# Shaping an antibody against an ArsR-type protein

The target is a bacterial protein with an ArsR-type helix-turn-helix domain, a fold common in DNA-binding regulators. The site spans helices, loops and neighbouring strands, mixing acidic side chains with hydrophobic ones.

Target sequence: MTDEIKRGNAEGQFEKEQHLDEETLFVVSQTFKALSDPTRIRILNLLCTDEHSVNDIAEILDLSQSTVSHQLRFLKNLRLVKFRREGTTLYYSKDDDHIMNLLKQAIEHATHN

The binder is an antibody Fv, numbered sequentially along each chain rather than by an antibody convention.

Starting design: VH: EVQLVESGGGLVKPGGSLKLSCAASGFTSDYYLISWVRQTPEKRLEWVATILGYTGKTYYPDSVKGRFTISRDNAKNSLYLQMSSLRSEDTAMYYCARADYSSRHSHIFEYWGQGTSVTVSS VL: EIVLTQSPALMAASPGEKVTITCSVSLSVDSSYLFWYQQKSETSPKPWIYGASNLASGVPVRFSGSGSGTSYSLTISSMEAEDAATYYCQQRNNGRFTFGGGTKLEIK

Folding the sequences together gives this model.
């Protein structure tokens, strides 16, 4: 069968697919690994609407502050969260809307939407 | 519009029981806590129970632990304070109060009901 | 348990006077969990100052809050008649709460 159909002659419909180099594949893979953990899902969902301190996140989710700090460091290294400093307190928030939109879609799917 | 309305107060004999209700409406966030706070005849404010909105975890001061139970019914958007083994020092105006986990409001009790009066007397 | 001690318990001020109310905390607390409420007769408490120094919505700018650690204060730069009320400080830690004993502020 011909390569023309698979490649798509109109602006290369198959060649319009973005090439995923190794660095991009790694980041995408790690992003899904972050979303595979229930604790990280709850943290990200909480940060979707507002910033929160470690103490707030720990209290809201009934987690130790050390657990929350560890998870936030992991998420920050993946650029899923960011922080600002106010005095001695760090306030964490989402880094951008892409992962939050992905999380919203996953939640909607799980609730039968 | 957000609102908290307490009910169920009244006159009770020492050793008796009473269940207070707090009807909540207009709230949109799942990240909050609600507390029962009482005001004594001497005008002291005393915390008596907390429930966290997301986890349902509860907290009590030692003065009421084992005698008071906070609970909620999400279907009715209502919270309850079950009080038992009541004592004269439990006489107070009982408020339900809500704090949201928002950086702008920083966990202050922003919303209070009007209160419901409890009198424990022979 | 954390104890909050307010001083004075009762005071009066003439219109235009500067008023300072203090809240002493038995253990150092995070100022972001230190709050003030205003209560007038026959009403529930109103949020007044949050995070030790931030005015709640609708609070006149003549009010300010300050402090850290174990010592906090509420200040009215120029007393007005409507400021006559009882003021409570409050701290919060892990779903547990403690209130100060209150300061009743009267107009002379």
């Amino acid at each position: 069968m011909t390569d023309e159909i698979k490649r798509g002659n109109a602006e290369g419909q198959f060649e319009k697919e973005q090439h995923l180099d190794e660095e991009t594949l790694f980041v995408v893979s790690q992003t899904f690994k972050a979303l595979s953990d229930p604790t990280r899902i709850r943290i990200l969902n909480l940060l979707c609407t507002d910033e929160h301190s470690v103490n707030d996140i720990a209290e809201i989710l009934d987690l130790s502050q050390s657990t929350v700090s560890h998870q936030l460091r992991f998420l920050k290294n993946l650029r899923l969260v960011k922080f600002r400093r106010e005095g001695t307190t760090l306030y964490y928030s989402k880094d951008d809307d892409h992962i939050m939109n992905l999380l919203k879609q996953a939640i909607e799917h799980a609730t039968h939407n | 519009e957000v609102q908290l309305v307490e009910s169920g107060g009244g006159l009770v004999k020492p050793g008796g029981s009473l269940k207070l209700s707090c009807a909540a409406s207009g709230f949109t966030s799942d990240y909050y806590l609600i507390s029962w706070v009482r005001q004594t005849p001497e005008k002291r404010l005393e915390w008596v129970a907390t429930i966290l909105g997301y986890t349902g975890k509860t907290y009590y001061p030692d003065s009421v632990k084992g005698r008071f139970t906070i609970s909620r019914d999400n279907a009715k958007n209502s919270l309850y304070l079950q009080m038992s083994s009541l004592r004269s020092e439990d006489t107070a105006m009982y408020y339900c109060a809500r704090a949201d986990y928002s950086s702008r409001h920083s966990h202050i009790f922003e919303y209070w009901g009007q209160g419901t009066s409890v009198t424990v007397s022979s | 348990e954390i104890v909050l001690t307010q001083s004075p318990a009762l005071m009066a001020a003439s219109p235009g006077e500067k008023v300072t109310i203090t809240c002493s905390v038995s253990l150092s607390v995070d100022s972001s969990y230190l709050f003030w409420y205003q209560q007038k007769s026959e009403t529930s408490p109103k949020p007044w100052i949050y995070g030790a120094s931030n005015l709640a919505s609708g609070v006149p700018v003549r009010f300010s809050g300050s402090g850290s650690g174990t010592s906090y204060s509420l200040t009215i730069s120029s007393m007005e008649a409507e400021d006559a009320a009882t003021y409570y400080c409050q701290q919060r830690n892990n779903g547990r709460f403690t209130f100060g004993g209150g300061t009743k502020l009267e107009i002379k």

Every structure here, and every gain, loss or tie, is a computational estimate rather than a measurement. Each candidate is built on the baseline, the best design so far, and compared with it.

## The hydrophobic patch and its neighbours

Heavy-chain Tyr54Val is expected to hurt. In CDR-H2, the tyrosine rests against the target's Leu61, whereas valine only grazes the target's Ile60. Valine is hydrophobic too, but probably too short to cover what the ring does.

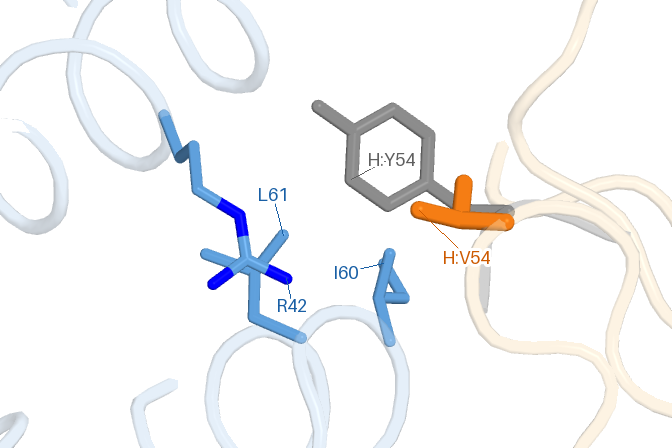
Heavy-chain Tyr54Val near target Arg42, Ile60 and Leu61, with the old side chain gray, the new one orange and target residues blue. Throughout, dashed lines are the polar contacts of just the one model drawn; a bond that most other predictions lack is treated as absent in the text.

Heavy-chain Leu52Phe/Ser102Phe, together with light-chain Tyr33Phe, is expected to hurt badly. In the baseline, Leu52 lies against the target's Glu59, Ser102 brushes its Asp50 and His52, and Tyr33 hydrogen-bonds to its Asp56. The candidate has no reliably modelled binding position. Added bulk or the missing tyrosine hydroxyl could be responsible, but their effects cannot be separated.

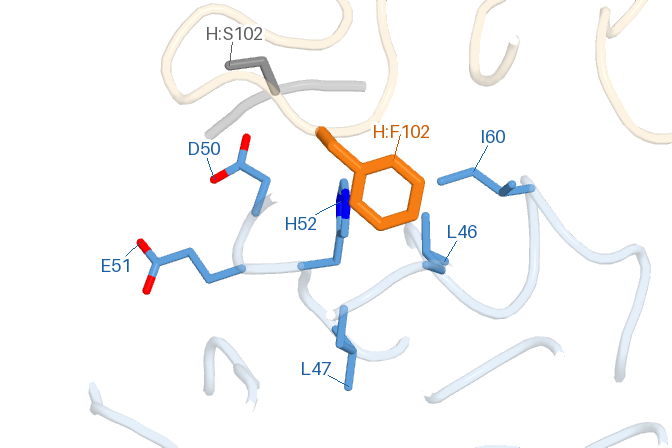
Heavy-chain Ser102Phe, overlaid on the baseline's pose, near target Asp50, Glu51 and His52.

Light-chain Asn94Gly should make little difference. Either residue in this CDR-L3 position merely skims the target's Glu59, so the asparagine seems to contribute little. Heavy-chain Leu52 also loses its packing against Glu59, at no evident cost.

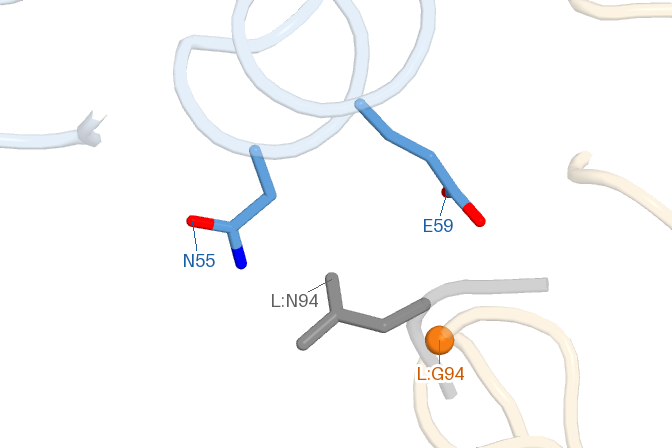
Light-chain Asn94Gly near target Asn55 and Glu59.

A large setback is expected from heavy-chain Thr55Ile/Tyr101Asn with light-chain Ser32Trp. Thr55 normally sits against the target's Leu61, and Ser32 just reaches its Tyr91. Tyr101, in CDR-H3, lies across target Asp56, Glu59 and Ile60 and hydrogen-bonds to Glu59. The model cannot place this candidate with confidence. Losing so central a ring is a plausible cause, though either other mutation could contribute.

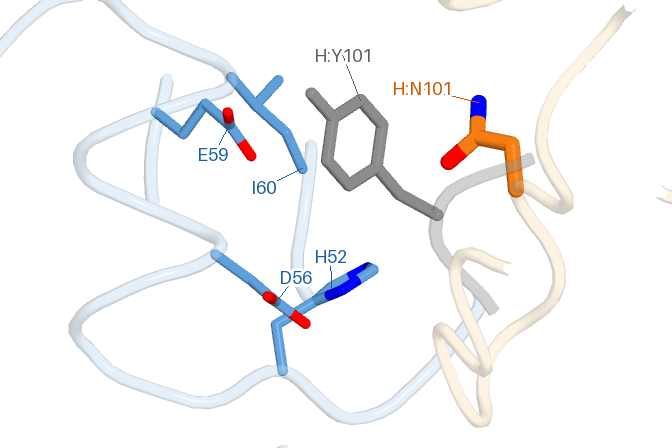
Heavy-chain Tyr101Asn, overlaid on the baseline's pose, near target His52, Asp56, Glu59 and Ile60.

## Around the target's Asp56 and Glu59

Heavy-chain Leu52Asn is expected to be neutral. Leucine's packing against the target's Glu59 gives way to hydrogen bonding with the backbone of Glu59 and Ile60. The exchange looks even, perhaps because an amide must shed water to make those bonds.

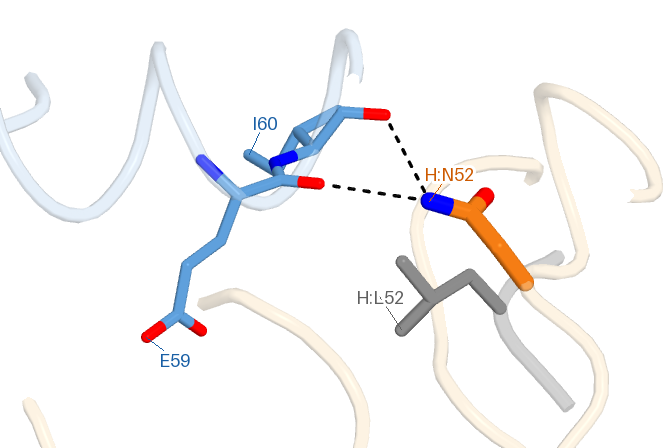
Heavy-chain Leu52Asn beside target Glu59 and Ile60.

Heavy-chain His107Gly is expected to help. This CDR-H3 histidine touches and hydrogen-bonds to the target's Asp56, while glycine makes no lasting contact. The gains appear in the light chain: Arg92 forms a salt bridge with Asp56, and Tyr33 settles against Asp56 and hydrogen-bonds to the target's Ser53. Removing the histidine may give better partners access to the aspartate. This candidate becomes the baseline.

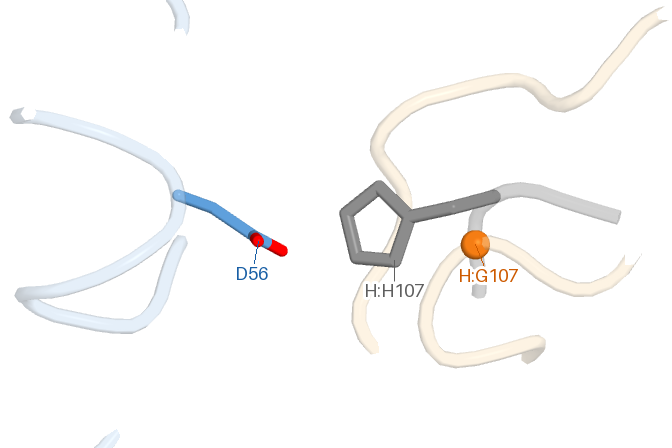
Heavy-chain His107Gly beside target Asp56.

With light-chain Tyr33Arg, little change is expected. The CDR-L1 tyrosine hydrogen-bonds to target Ser53 and Asp56 and leans on Asn55 and Asp56. Arginine stays against Asn55 and forms salt bridges with Asp56 and Glu59, a natural match of charges. However, light-chain Ser32 loses its hydrogen bond to target Thr89, and light-chain Gly95 its backbone bond to Glu59. Gains and losses appear to cancel, and the tyrosine stays.

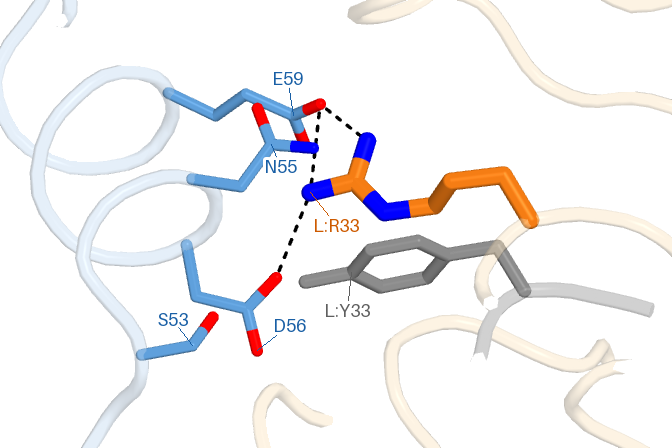
Light-chain Tyr33Arg among target Ser53, Asn55, Asp56 and Glu59.

Heavy-chain Leu33Phe/Leu52Ile is expected to help. Position 33, in CDR-H1, only grazes the target's Glu59 before and after, and isoleucine at 52 rests on Glu59 as leucine does. The contacts do not explain the gain, and neither mutation can be credited alone. Both are carried forward.

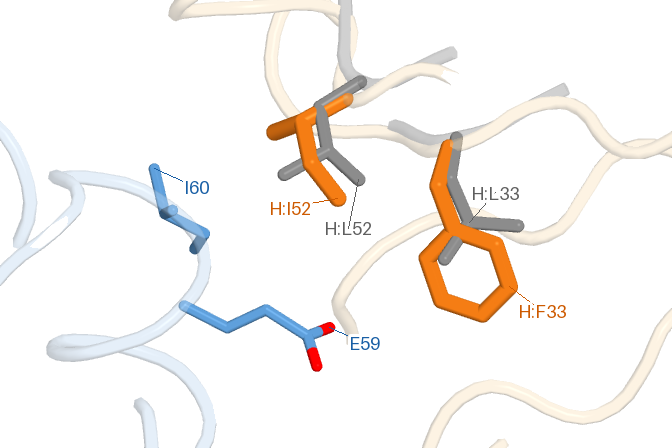
Heavy-chain Leu33Phe/Leu52Ile near target Glu59 and Ile60.

## The target's Asp50 loop and the surrounding CDRs

Heavy-chain Phe33Ala/Ser103Asp is expected to hurt severely. Phe33 has little direct contact, but Ser103, in CDR-H3, hydrogen-bonds to the target's Glu51 and nestles against Glu51 and Tyr91. No dependable complex emerges for the candidate. Aspartate would bring negative charge to an already acidic loop, while alanine could leave a cavity in the antibody, so either may be at fault.

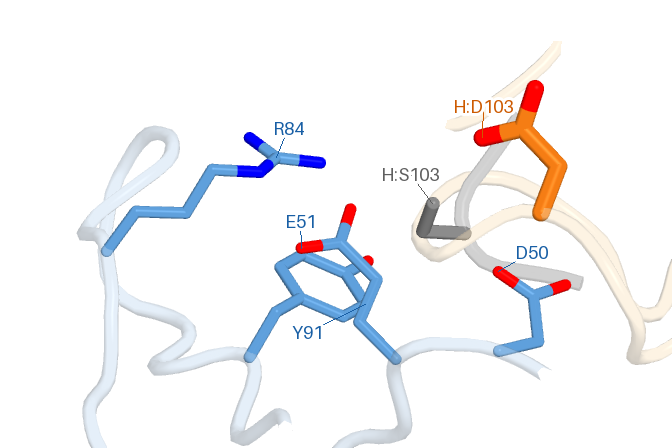
Heavy-chain Ser103Asp, overlaid on the baseline's pose, near target Asp50, Glu51, Arg84 and Tyr91.

Heavy-chain Ser29Tyr is also expected to hurt greatly. The CDR-H1 serine has no stable contact with the target, yet with tyrosine there the binding position becomes uncertain. The contacts offer no explanation.

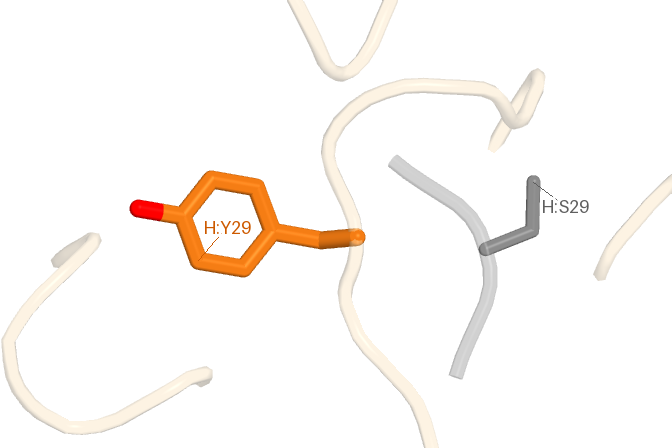
Heavy-chain Ser29Tyr, overlaid on the baseline's pose, with no target residue close enough to draw.

Heavy-chain His105Ser/Ser106Arg, combined with light-chain Tyr33Arg, is expected to help. Position 105 makes no lasting target contact with either residue. Ser106 only brushes the target's Tyr91, whereas Arg106 lies against Tyr91 and Glu51 and forms a salt bridge with Glu51, despite the like charge of target Arg84 nearby. Heavy-chain Ser103 gains backbone and side-chain hydrogen bonding to the target's Asp50.

In the light chain, Arg33 gives up the tyrosine's bond to target Ser53, but hydrogen-bonds to the Asn55 backbone and pairs with Asp56 and Glu59. Ser32 and Gly95 again lose their hydrogen bonds. Since Tyr33Arg alone is neutral on an earlier baseline, the CDR-H3 mutations probably matter, though neither is isolated. All three enter the baseline.

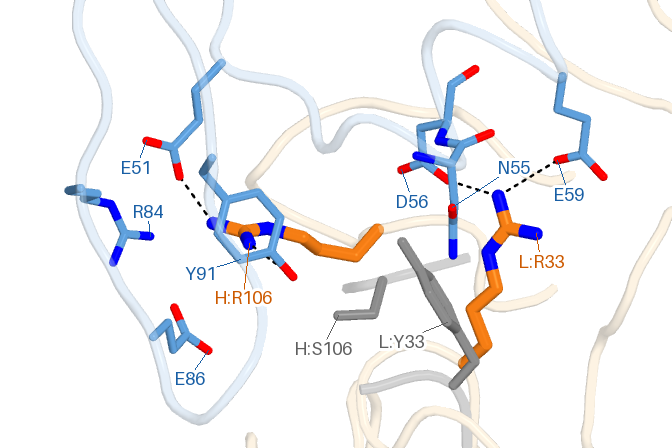
Light-chain Tyr33Arg and heavy-chain Ser106Arg with target Glu51, Asn55, Asp56, Glu59, Arg84 and Tyr91.

## The rim of the interface

Heavy-chain Ser29Tyr with light-chain Ser31Thr/Gly95Leu is expected to hurt substantially. Neither serine holds a contact with the target, and Gly95, in CDR-L3, just skims its Glu59. The candidate cannot be positioned reliably. Glycine allows backbone shapes that leucine disfavors, but this combination does not single out a cause.

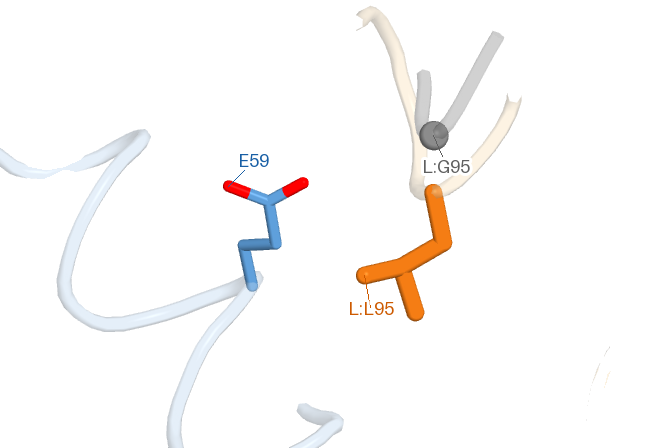
Light-chain Gly95Leu near target Glu59.

For heavy-chain Ser29Tyr/Glu110Gln with light-chain Gly95Leu, the expectation is again a large loss. Glu110, in CDR-H3, has no steady target contact to give up, yet the modelled complex is once more uncertain. The shared mutations, Ser29Tyr and Gly95Leu, are the natural suspects.

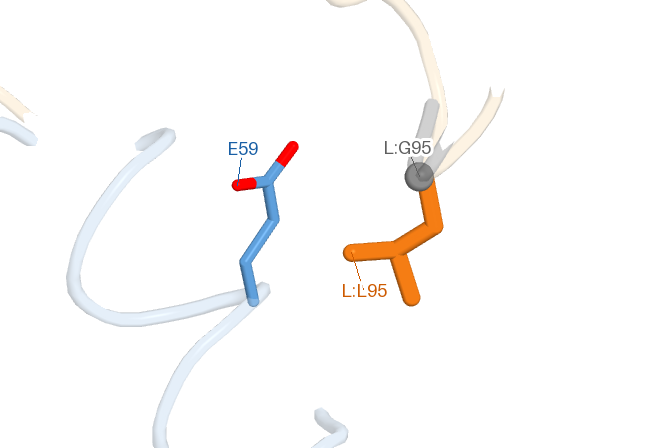
Light-chain Gly95Leu beside target Glu59.

Heavy-chain Ser29Tyr alone, on the current baseline, is expected to have little effect. The tyrosine lightly touches the target's Asp50 and His52, where serine makes no stable contact. Its earlier penalty thus seems to depend on the surrounding sequence. Suspicion for the two preceding losses shifts toward light-chain Gly95Leu, although that mutation is never tested alone.

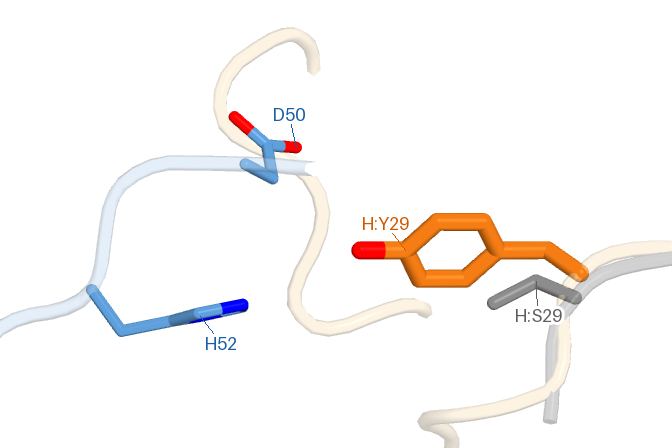
Heavy-chain Ser29Tyr near target Asp50 and His52.

Heavy-chain Ser103Gly with light-chain Ser32Gly is expected to hurt. Gly103 keeps the backbone hydrogen bond to the target's Asp50 but loses the one made by serine's side chain. Gly32 gives up light contact with target Thr89 and Tyr91. The missing hydroxyl at 103 is a plausible cause, though either glycine could also loosen its loop.

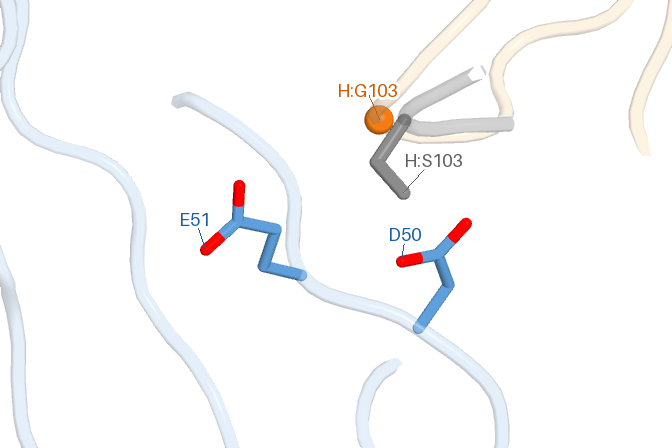
Heavy-chain Ser103Gly beside target Asp50 and Glu51.

## The assembled interface

The best design carries heavy-chain Leu33Phe/Leu52Ile/His105Ser/Ser106Arg/His107Gly and light-chain Tyr33Arg. It is predicted to be far better than the start, with a confidently modelled interface.

Final design: VH: EVQLVESGGGLVKPGGSLKLSCAASGFTSDYYFISWVRQTPEKRLEWVATIIGYTGKTYYPDSVKGRFTISRDNAKNSLYLQMSSLRSEDTAMYYCARADYSSRSRGIFEYWGQGTSVTVSS VL: EIVLTQSPALMAASPGEKVTITCSVSLSVDSSRLFWYQQKSETSPKPWIYGASNLASGVPVRFSGSGSGTSYSLTISSMEAEDAATYYCQQRNNGRFTFGGGTKLEIK

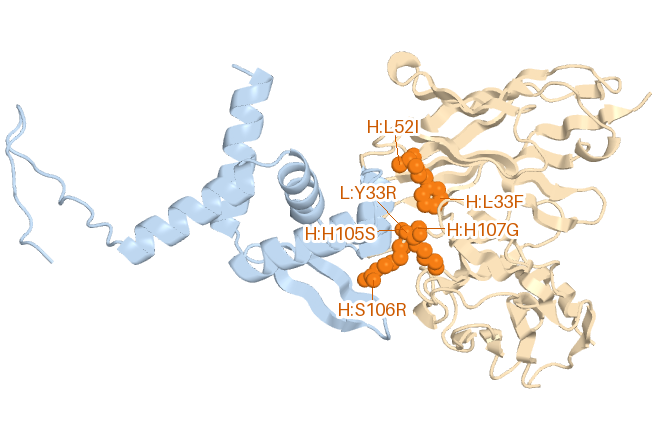
The final complex, with the target pale blue, the binder pale orange and side chains that differ from the start as orange spheres.

The predictions favor covering the target's Leu46, Ile60 and Leu61 with heavy-chain Tyr31, Tyr54 and Thr55, with a large side chain at 54. Heavy-chain Tyr101 spans the centre, offering a ring for packing and a hydroxyl for the target's Glu59.

Around that core, they favor positive partners for the target's acids: light-chain Arg33 and Arg92 for Asp56 and Glu59, heavy-chain Arg106 for Glu51, and heavy-chain Lys57 for Asp62. Heavy-chain Ser103 supplies a small hydrogen-bond donor for Asp50, and light-chain Asp30 hydrogen-bonds to Asn55. Glycine at heavy-chain 107 appears to leave the light chain room to reach Asp56.

The clearest thing to avoid is shrinking heavy-chain Tyr54 to valine. On weaker evidence from combined mutations, the predictions also discourage shrinking heavy-chain Tyr101, placing an acid or glycine at heavy-chain 103, and adding bulk at light-chain 95.